Side-chain changes in an antibody Fv directed at a bacterial SUI1 domain-containing protein

The target was a bacterial SUI1 domain-containing protein, of which the sequence studied may represent a single domain.

Target sequence: MRQESYKKQVPQGTQVYSTDPDPLPPPAAPDPGPPPKQQTARIWRDSKRRKGKTVTVIGGLQHDPATFEELLKTLKKSLGAGGTFKDGEIEIQGDHREAISAFFLKLGYKVKAVGG

The binder was an antibody Fv with the starting sequences: VH: EVKLHQSGAELVNPGASVKISCKAPGYTSRTNYIEWVKQRPGHGLEWIGEIYLEDGDTNYNEKFKDKATFTADTSSNTAYMQLSSLTSDDSAVYYCAKGAIIYWGQGTTVTVSS VL: DIELTQSPSSMYASLGERVTITCKASQDVKGYLNWFQQKPGKSPKTLIYHASRLKDGVPSRFSGSGSGQDYSLIISSLEFEDMGIYYCLQSASPTSTFGGGTKLELK

Co-folded model of the target and the binder:
């Protein structure tokens, strides 16, 4: 319990100011992945089960979880549709292939349709 | 339904070059890659490479890097493949495709005369 | 480059039989694997995209399955019109590759 408050402050253990006032090294930032121009959003339609529901799937992207969450949130708001992030892929309810392609193109990604 | 239209058959001399066109009519908003595929008579399919129409960026199969050159005209939504220094091994049907090879052109037959 | 190995390279089957064709990748292709049919003298026709998704207009007797490195195309009940050569393609890397093909002939 109290040991965990120690680790929050110091990669090296105890808090010591006897050395150079330089701050402790910041925690390693999550790797944001390649910039949009170096990524291709792969977009396809998927008909989930016999219930007749269609989703648009976006795959092939490399981002940290916070960036995926922001992309998902923006897409859901922009399209007025439900969606989820699962197994490295974004799923948006409905057939929104054209609008989603335009969305990623506007953000600077390359886009490749993967199927019908 | 995406339809790709390729230029017509070519009969060419050894050592010459040929340029094949592939037009993606009006409905290209979902992808800007055009991919090229080779098939010699009696043989399987070989991926040659691809071009991104918007900026001309290319990916080539290493086998074809010194044989094929891709270009694009974004105003007409047309991709081109030039084949150089033609030999009998280059006699084949050449396809363009898009959407991770989901939509196919009709093919262009290139025959290199003896 | 990711290599794809199709099996068998050729086969004979009877009308109504269940046919299975396999495609093994040299590394994980994450479901970015398509299946095509080519009849003599014709352009290839897409059957399956993203491992298991049936392209619109393709008969429901065709199905695809698999993940990682191992994928299959299945014809549940072979019909006369299914004769031809079948190819797989991976598009997981910037350099796509085709399998060597499987020739399917009717007995």
């Amino acid at each position: 319990m109290r040991q965990e408050s120690y680790k929050k402050q110091v990669p090296q253990g105890t808090q010591v100011y006897s050395t150079d006032p330089d701050p402790l090294p910041p925690p390693a930032a999550p790797d944001p992945g390649p910039p949009p121009k170096q990524q291709t959003a792969r977009i396809w339609r998927d008909s989930k089960r016999r219930k007749g529901k269609t989703v648009t799937v976006i795959g092939g992207l490399q981002h940290d979880p916070a960036t995926f969450e922001e992309l998902l949130k923006t897409l859901k708001k922009s399209l007025g549709a439900g969606g989820t992030f699962k197994d490295g892929e974004i799923e948006i309810q409905g057939d929104h292939r054209e609008a989603i392609s335009a969305f990623f193109l506007k953000l600077g990604y390359k886009v490749k349709a993967v199927g019908g | 339904e995406v339809k790709l239209h390729q230029s017509g058959a070519e009969l060419v001399n050894p050592g010459a070059s040929v340029k094949i066109s592939c037009k993606a009519p009006g409905y290209t908003s979902r992808t800007n890659y055009i991919e090229w595929v080779k098939q010699r008579p009696g043989h399987g399919l070989e991926w040659i490479g691809e071009i991104y129409l918007e900026d001309g960026d290319t990916n080539y199969n290493e086998k074809f890097k010194d044989k094929a050159t891709f270009t694009a005209d974004t105003s007409s939504n047309t991709a081109y493949m030039q084949l150089s220094s033609l030999t009998s091994d280059d006699s084949a049907v050449y396809y363009c495709a898009k959407g991770a090879i989901i939509y196919w052109g009709q093919g262009t037959t290139v025959t290199v005369s003896s | 480059d990711i290599e794809l190995t199709q099996s068998p390279s050729s086969m004979y089957a009877s009308l109504g039989e269940r046919v299975t064709i396999t495609c093994k990748a040299s590394q994980d292709v994450k479901g970015y694997l398509n299946w095509f049919q080519q009849k003599p003298g014709k352009s290839p026709k897409t059957l399956i995209y993203h491992a298991s998704r049936l392209k619109d207009g393709v008969p429901s007797r065709f199905s695809g399955s698999g993940s990682g490195q191992d994928y299959s195309l299945i014809i549940s009940s072979l019909e006369f019109e299914d004769m031809g050569i079948y190819y797989c393609l991976q598009s997981a890397s910037p350099t796509s590759t085709f399998g060597g093909g499987t020739k399917l002939e009717l007995k």

The site centred on the target's strand residues Arg42 to Asp46 and Lys110 to Ala113, together with the terminal loop from Val114 to Gly116. It also took in Gly59, Gly60 and a helical surface formed by Arg97, Glu98, Ser101 and Leu105. Binder residues carry the prefix H: or L: for the heavy or light chain, whereas unprefixed residues belong to the target, and numbering is sequential along each chain.

All structures and binding outcomes were computational estimates, and none was measured. Each mutant was made from, and compared with, the best design at that point, termed the baseline.

1. In the model, H:Gly99Tyr appeared to leave the binder no better or worse at binding the target. The glycine, in CDR-H3, had only grazed Ala113, Val114 and Gly115. With tyrosine the Fv adopted a different pose, in which the ring lay against Pro34. The bulky side chain may not have fitted the original arrangement, and since the alternative offered no advantage, the starting design remained the baseline.

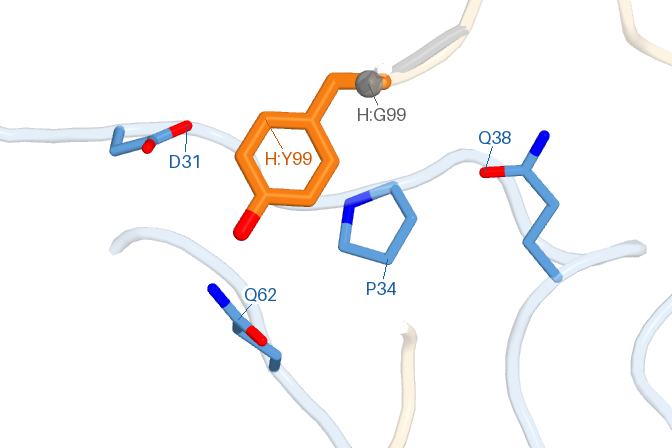
H:Gly99Tyr, with the old binder laid onto the new pose, showing the old side chain in gray, the new one in orange and target residues Asp31, Pro34, Gln38 and Gln62 in blue. The close-ups each come from a single predicted structure, whose polar contacts are dashed; a bond that most other predictions lack is treated as absent in the text.

2. With H:Arg30Lys engineered into CDR-H1, the binder was predicted to be an essentially unchanged partner for the target. The arginine had rested against Glu98 and formed a salt bridge with it, whereas lysine, despite its matching charge, found no lasting contact. Elsewhere, H:Thr31 gained packing with Leu105, and H:Tyr103 took over from L:Tyr49 against Gly115. The salt bridge therefore seemed either minor or readily compensated, and the change was not kept.

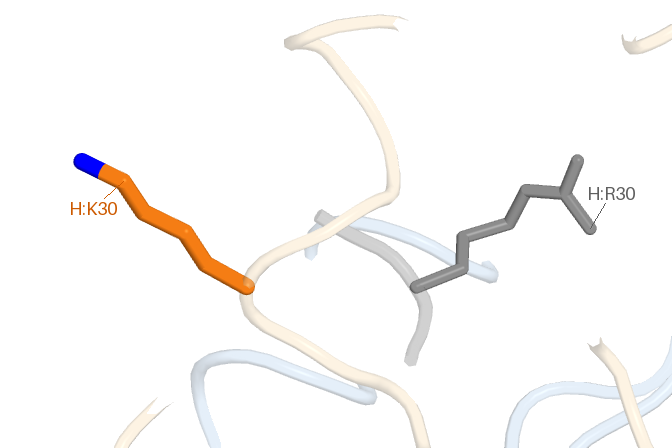
H:Arg30Lys, with the old binder laid onto the new pose and no target residue near enough to be drawn.

3. The change L:Tyr32Lys made the binder's predicted hold on the target far looser. This CDR-L1 tyrosine had packed against Arg42 and Trp44 and hydrogen-bonded to the backbone of Gly60. The mutant could not be placed reliably on the target and was discarded. Lysine lacks the flat ring that suits tryptophan and arginine neighbours, and it would plausibly also have been repelled by Arg42.

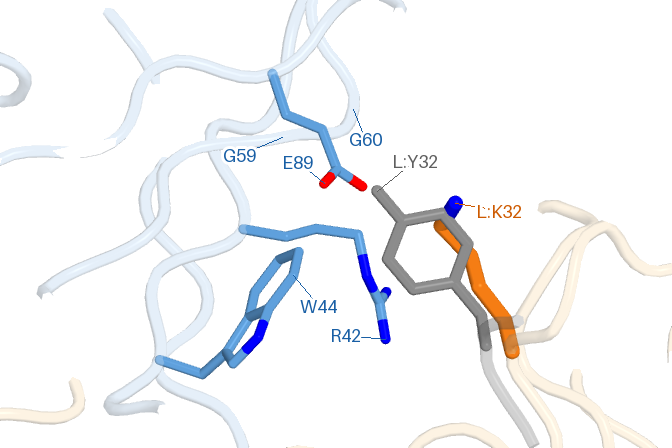
L:Tyr32Lys with target residues Arg42, Trp44, Gly59, Gly60 and Glu89.

4. For H:Ser29Thr, the computed call was no appreciable difference. Neither serine nor the branched threonine engaged the target consistently from this CDR-H1 position. Hydrogen bonds appeared from H:Tyr52 to the backbone of Val111 and from H:Tyr103 to that of Gly115, while L:Tyr32 lost its packing with Trp44. These indirect shifts brought no net benefit, and the baseline stood.

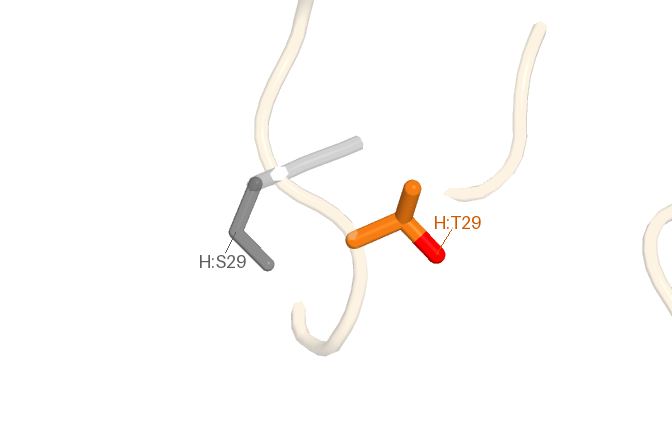
H:Ser29Thr, with the old binder superimposed on the new pose and no target residue within drawing range.

5. The sequence containing H:Glu35Lys was predicted to bind the target far more loosely. The CDR-H1 glutamate had made only marginal contact with Lys112, yet reversing its charge left the Fv without a dependable docking arrangement. A likely reason was that lysine brought positive charge close to Lys112, which was also the salt-bridge partner of H:Glu50. Even a slight contact could thus mark a sensitive position, and the glutamate was retained.

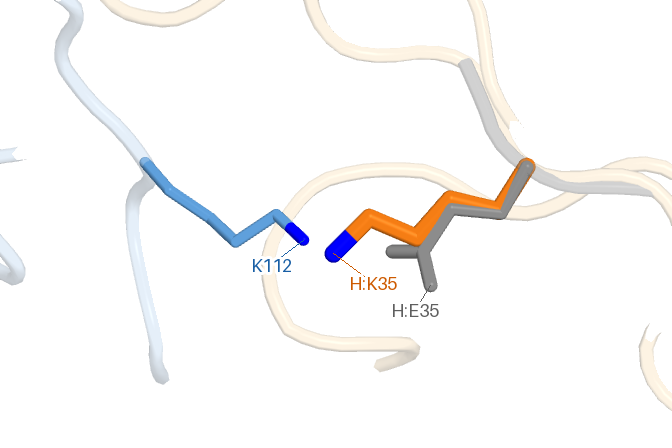
H:Glu35Lys, with the mutant laid onto the earlier design's pose beside target residue Lys112.

6. In short, H:Ser29Leu was expected to make no real difference to binding. Leucine, like serine and threonine, formed no persistent contact, although H:Thr31 again came to lie against Leu105. Tolerance of both small polar and larger hydrophobic side chains suggested that this position lay outside the working interface. The change was not carried forward.

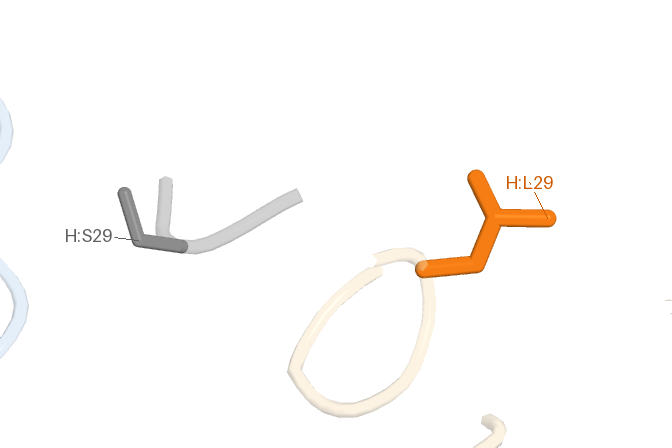
H:Ser29Leu, with the old binder laid onto the new pose and no target residue close enough to appear.

7. As modelled, H:Tyr52Asp appeared to leave the binder worse at binding the target. The CDR-H2 tyrosine had packed against Lys110, which already formed salt bridges with H:Asp55 and H:Asp57. Aspartate could in principle have paired with the same lysine, but no well-defined complex emerged. In this background, the added charge apparently did not make up for the lost ring, and the baseline was unchanged.

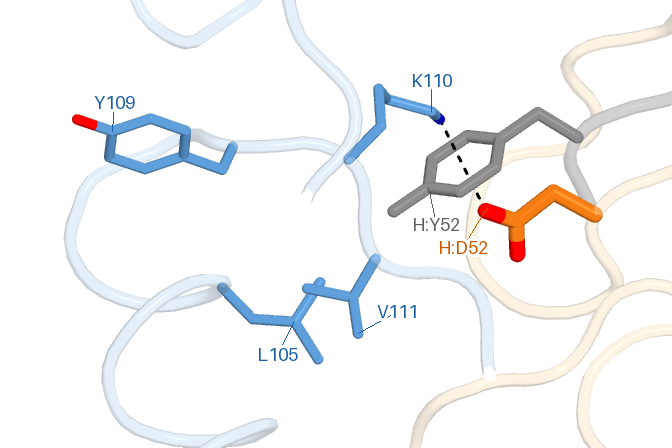
H:Tyr52Asp with target residues Leu105, Tyr109, Lys110 and Val111.

8. When H:Arg30Gln was introduced, the target was predicted to find the binder much the same partner as before. The neutral glutamine gave up both the packing and the salt bridge with Glu98 and made no stable contact in their place. Taken with the lysine mutant, this implied that the link to the target's helix contributed little. Arginine stayed in the baseline.

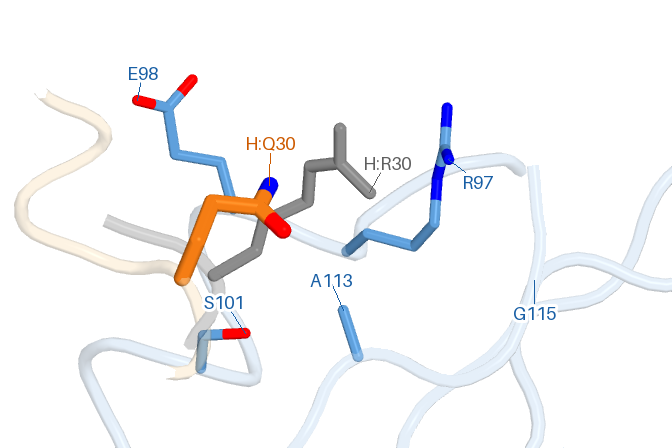
H:Arg30Gln with target residues Arg97, Glu98, Ser101, Ala113 and Gly115.

9. The change L:Ser91Asp left the computed hold on the target neither tighter nor looser. The CDR-L3 serine had hydrogen-bonded to Arg42 through both its backbone and its side chain. Aspartate preserved the backbone bond and formed salt bridges with Arg42 and Lys112, while H:Tyr52 gained a hydrogen bond to the backbone of Val111. The contacts alone did not explain the lack of improvement, though the cost of stripping water from a carboxylate may have offset the new pairing. The change was not adopted.

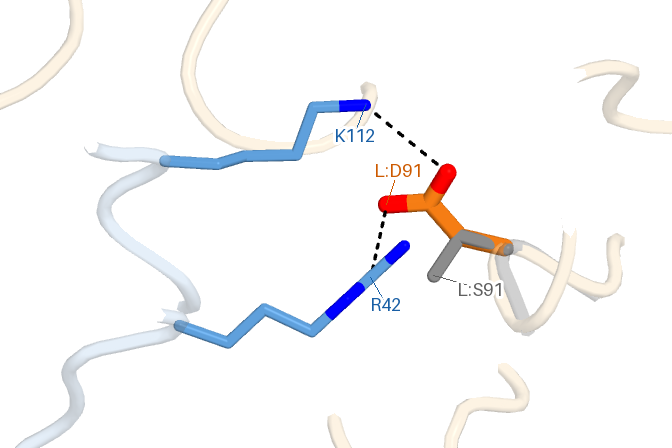
L:Ser91Asp with target residues Arg42 and Lys112.

10. The modelled verdict on L:Ser91Thr was no meaningful difference. Threonine, which retains a hydroxyl, reproduced the backbone and side-chain hydrogen bonds to Arg42. Elsewhere, L:His50 gained a hydrogen bond to Glu89 and H:Tyr103 to the backbone of Gly115, but L:Arg53 drew near the similarly charged Lys48. Serine was kept, and the backbone bond shared by all three residues was perhaps more relevant than the choice among their side chains.

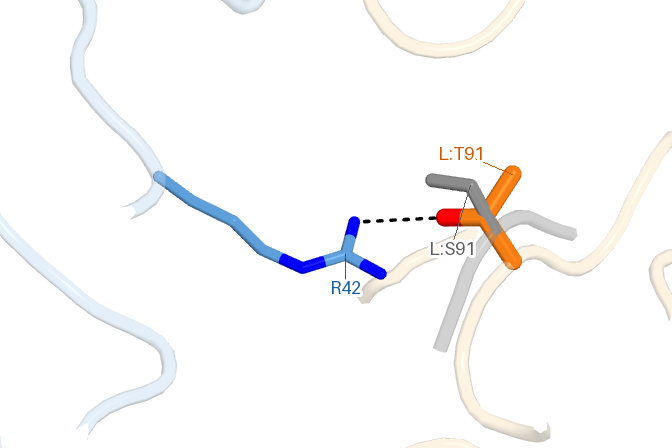
L:Ser91Thr with target residue Arg42.

11. The sequence carrying L:Tyr32Arg bound the target far more loosely in the prediction. The tyrosine's contacts with Arg42, Trp44 and Gly60 gave way to a complex too uncertain to interpret, and the mutant was rejected. Arginine offers a planar group capable of stacking, but it failed as lysine had. Both results were consistent with a need for the aromatic ring, an intolerance of positive charge beside Arg42, or both.

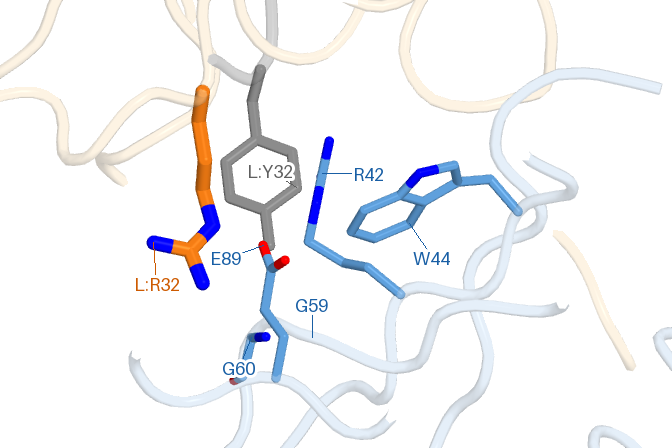
L:Tyr32Arg with target residues Arg42, Trp44, Gly59, Gly60 and Glu89.

12. Put briefly, the prediction for H:Gly99Asp was better binding. Where glycine had merely brushed the end of the target chain, aspartate packed against Ala113, and both H:Ala100 and L:His50 gained packing with Val114. A short side chain seemed to fill the available space and settle its neighbours, whereas tyrosine had altered the pose. The negative charge may also have suited this basic site, although the aspartate itself formed no salt bridge. This mutant became the baseline.

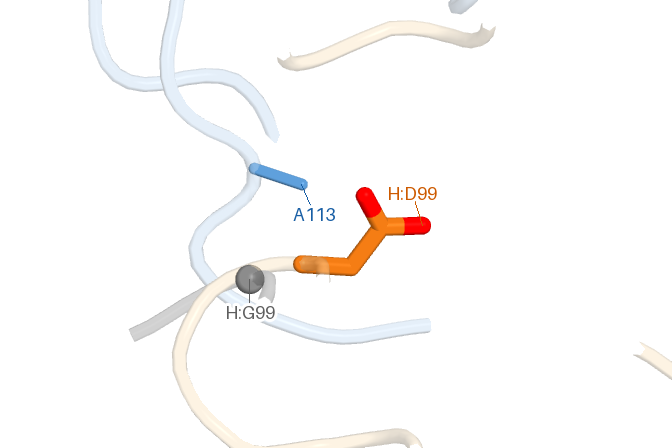
H:Gly99Asp with target residue Ala113.

13. In the model, H:Tyr52Asp, now made alongside H:Asp99, appeared to leave the binder better at binding the target. A salt bridge to Lys110 replaced the ring's packing, H:Thr31 came against Val111, and the backbone of L:Ala92 hydrogen-bonded to Arg42. The baseline's salt bridges from H:Arg30 to Glu98 and from H:Glu35 to Lys112 were lost, as was the packing of L:Tyr49 with Val114. The same change had been unfavourable in mutant 7, whose background differed only at H:99. One interpretation was that H:Asp99 steadied the complex enough for CDR-H2 to trade packing for charge pairing. Both aspartates were carried forward.

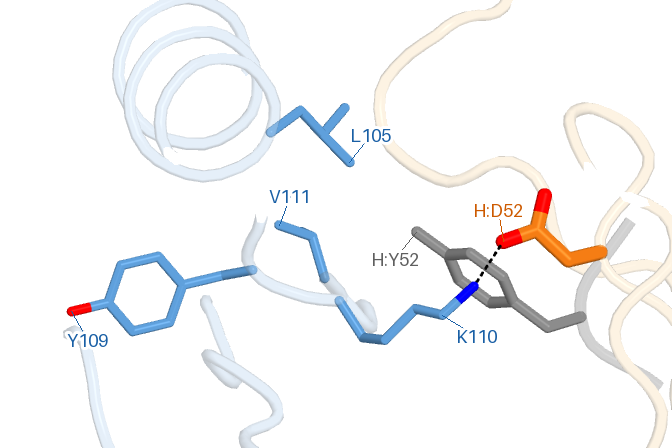
H:Tyr52Asp shown with Leu105, Tyr109, Lys110 and Val111 of the target.

14. With H:Glu50Tyr engineered into CDR-H2, the binder was predicted to be a far looser partner. The glutamate had formed a salt bridge with Lys112. The mutant took up a different pose, in which tyrosine lay against Lys37 and hydrogen-bonded to its backbone. Loss of the charge, the added bulk or both probably disrupted the fit around Lys112, and the change was discarded.

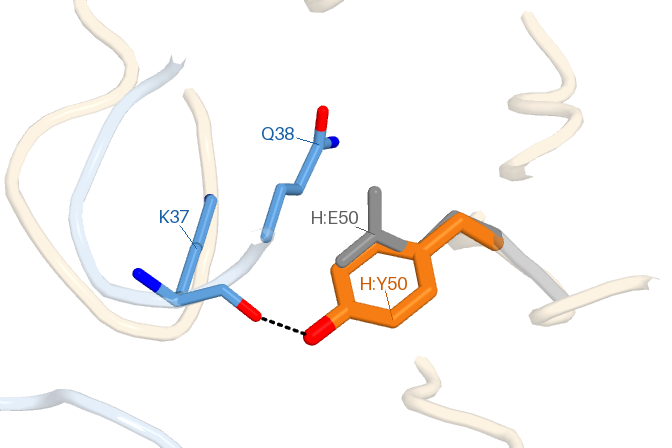
H:Glu50Tyr, with the old binder laid onto the new pose, beside target residues Lys37 and Gln38.

15. The change H:Ile102Thr tightened the binder's predicted hold on the target. In the baseline, this CDR-H3 isoleucine had packed against Gly115, which the smaller threonine only skimmed, while L:Lys55 gained a hydrogen bond to the backbone of that glycine. A glycine-rich terminus presents mostly polar backbone, so a smaller, more polar neighbour may have suited it and allowed the lysine to approach. The change was kept.

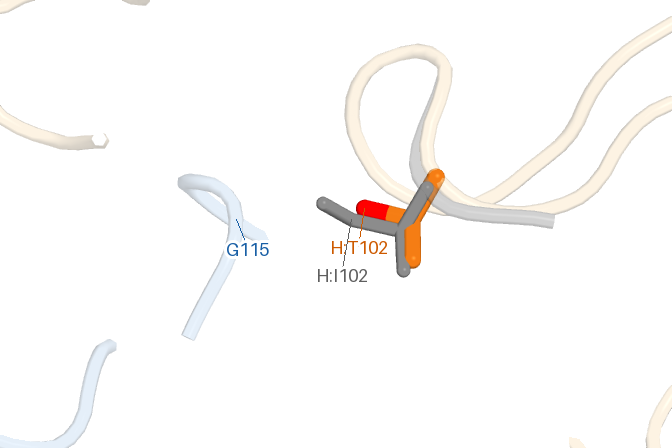
H:Ile102Thr with target residue Gly115.

The best design overall combined H:Gly99Asp, H:Tyr52Asp and H:Ile102Thr with an unaltered light chain. It was predicted to bind far better than the starting Fv, and its interface was modelled with confidence.

Final sequences: VH: EVKLHQSGAELVNPGASVKISCKAPGYTSRTNYIEWVKQRPGHGLEWIGEIDLEDGDTNYNEKFKDKATFTADTSSNTAYMQLSSLTSDDSAVYYCAKDAITYWGQGTTVTVSS VL: DIELTQSPSSMYASLGERVTITCKASQDVKGYLNWFQQKPGKSPKTLIYHASRLKDGVPSRFSGSGSGQDYSLIISSLEFEDMGIYYCLQSASPTSTFGGGTKLELK

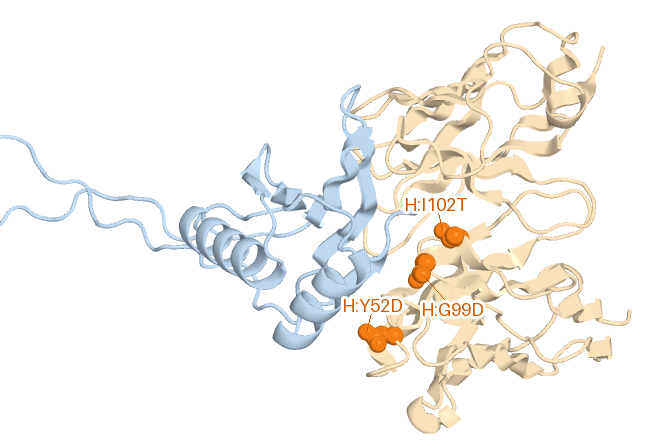
The whole final complex, with the target in pale blue, the binder in pale orange and the side chains that differ from the start as orange spheres.

Taken together, the predictions favoured a binder that met the target's basic residues with acids and its Trp44 with aromatic rings. In the final model, H:Asp52, H:Asp55 and H:Asp57 paired with Lys110, H:Glu50 with Lys112, and L:Asp56 with Arg45, while L:Arg53 complemented the acidic Asp46. L:Tyr32, L:Tyr49 and L:His50 lay against Trp44, and the backbone of L:Ser91 and L:Ala92 held Arg42. Several of these positions were never varied, so their importance rested on modelled contacts alone. Near Ala113 to Gly116, the predictions preferred compact polar side chains, namely aspartate at H:99 and threonine at H:102, and aspartate at H:52 helped only once H:Asp99 was present.

The substitutions tried at H:29, H:30 and L:91 made little predicted difference, even when they made or broke salt bridges. The changes to avoid, according to the predictions, were a basic residue in place of L:Tyr32, a charge reversal at H:Glu35, and a bulky neutral ring in place of H:Glu50.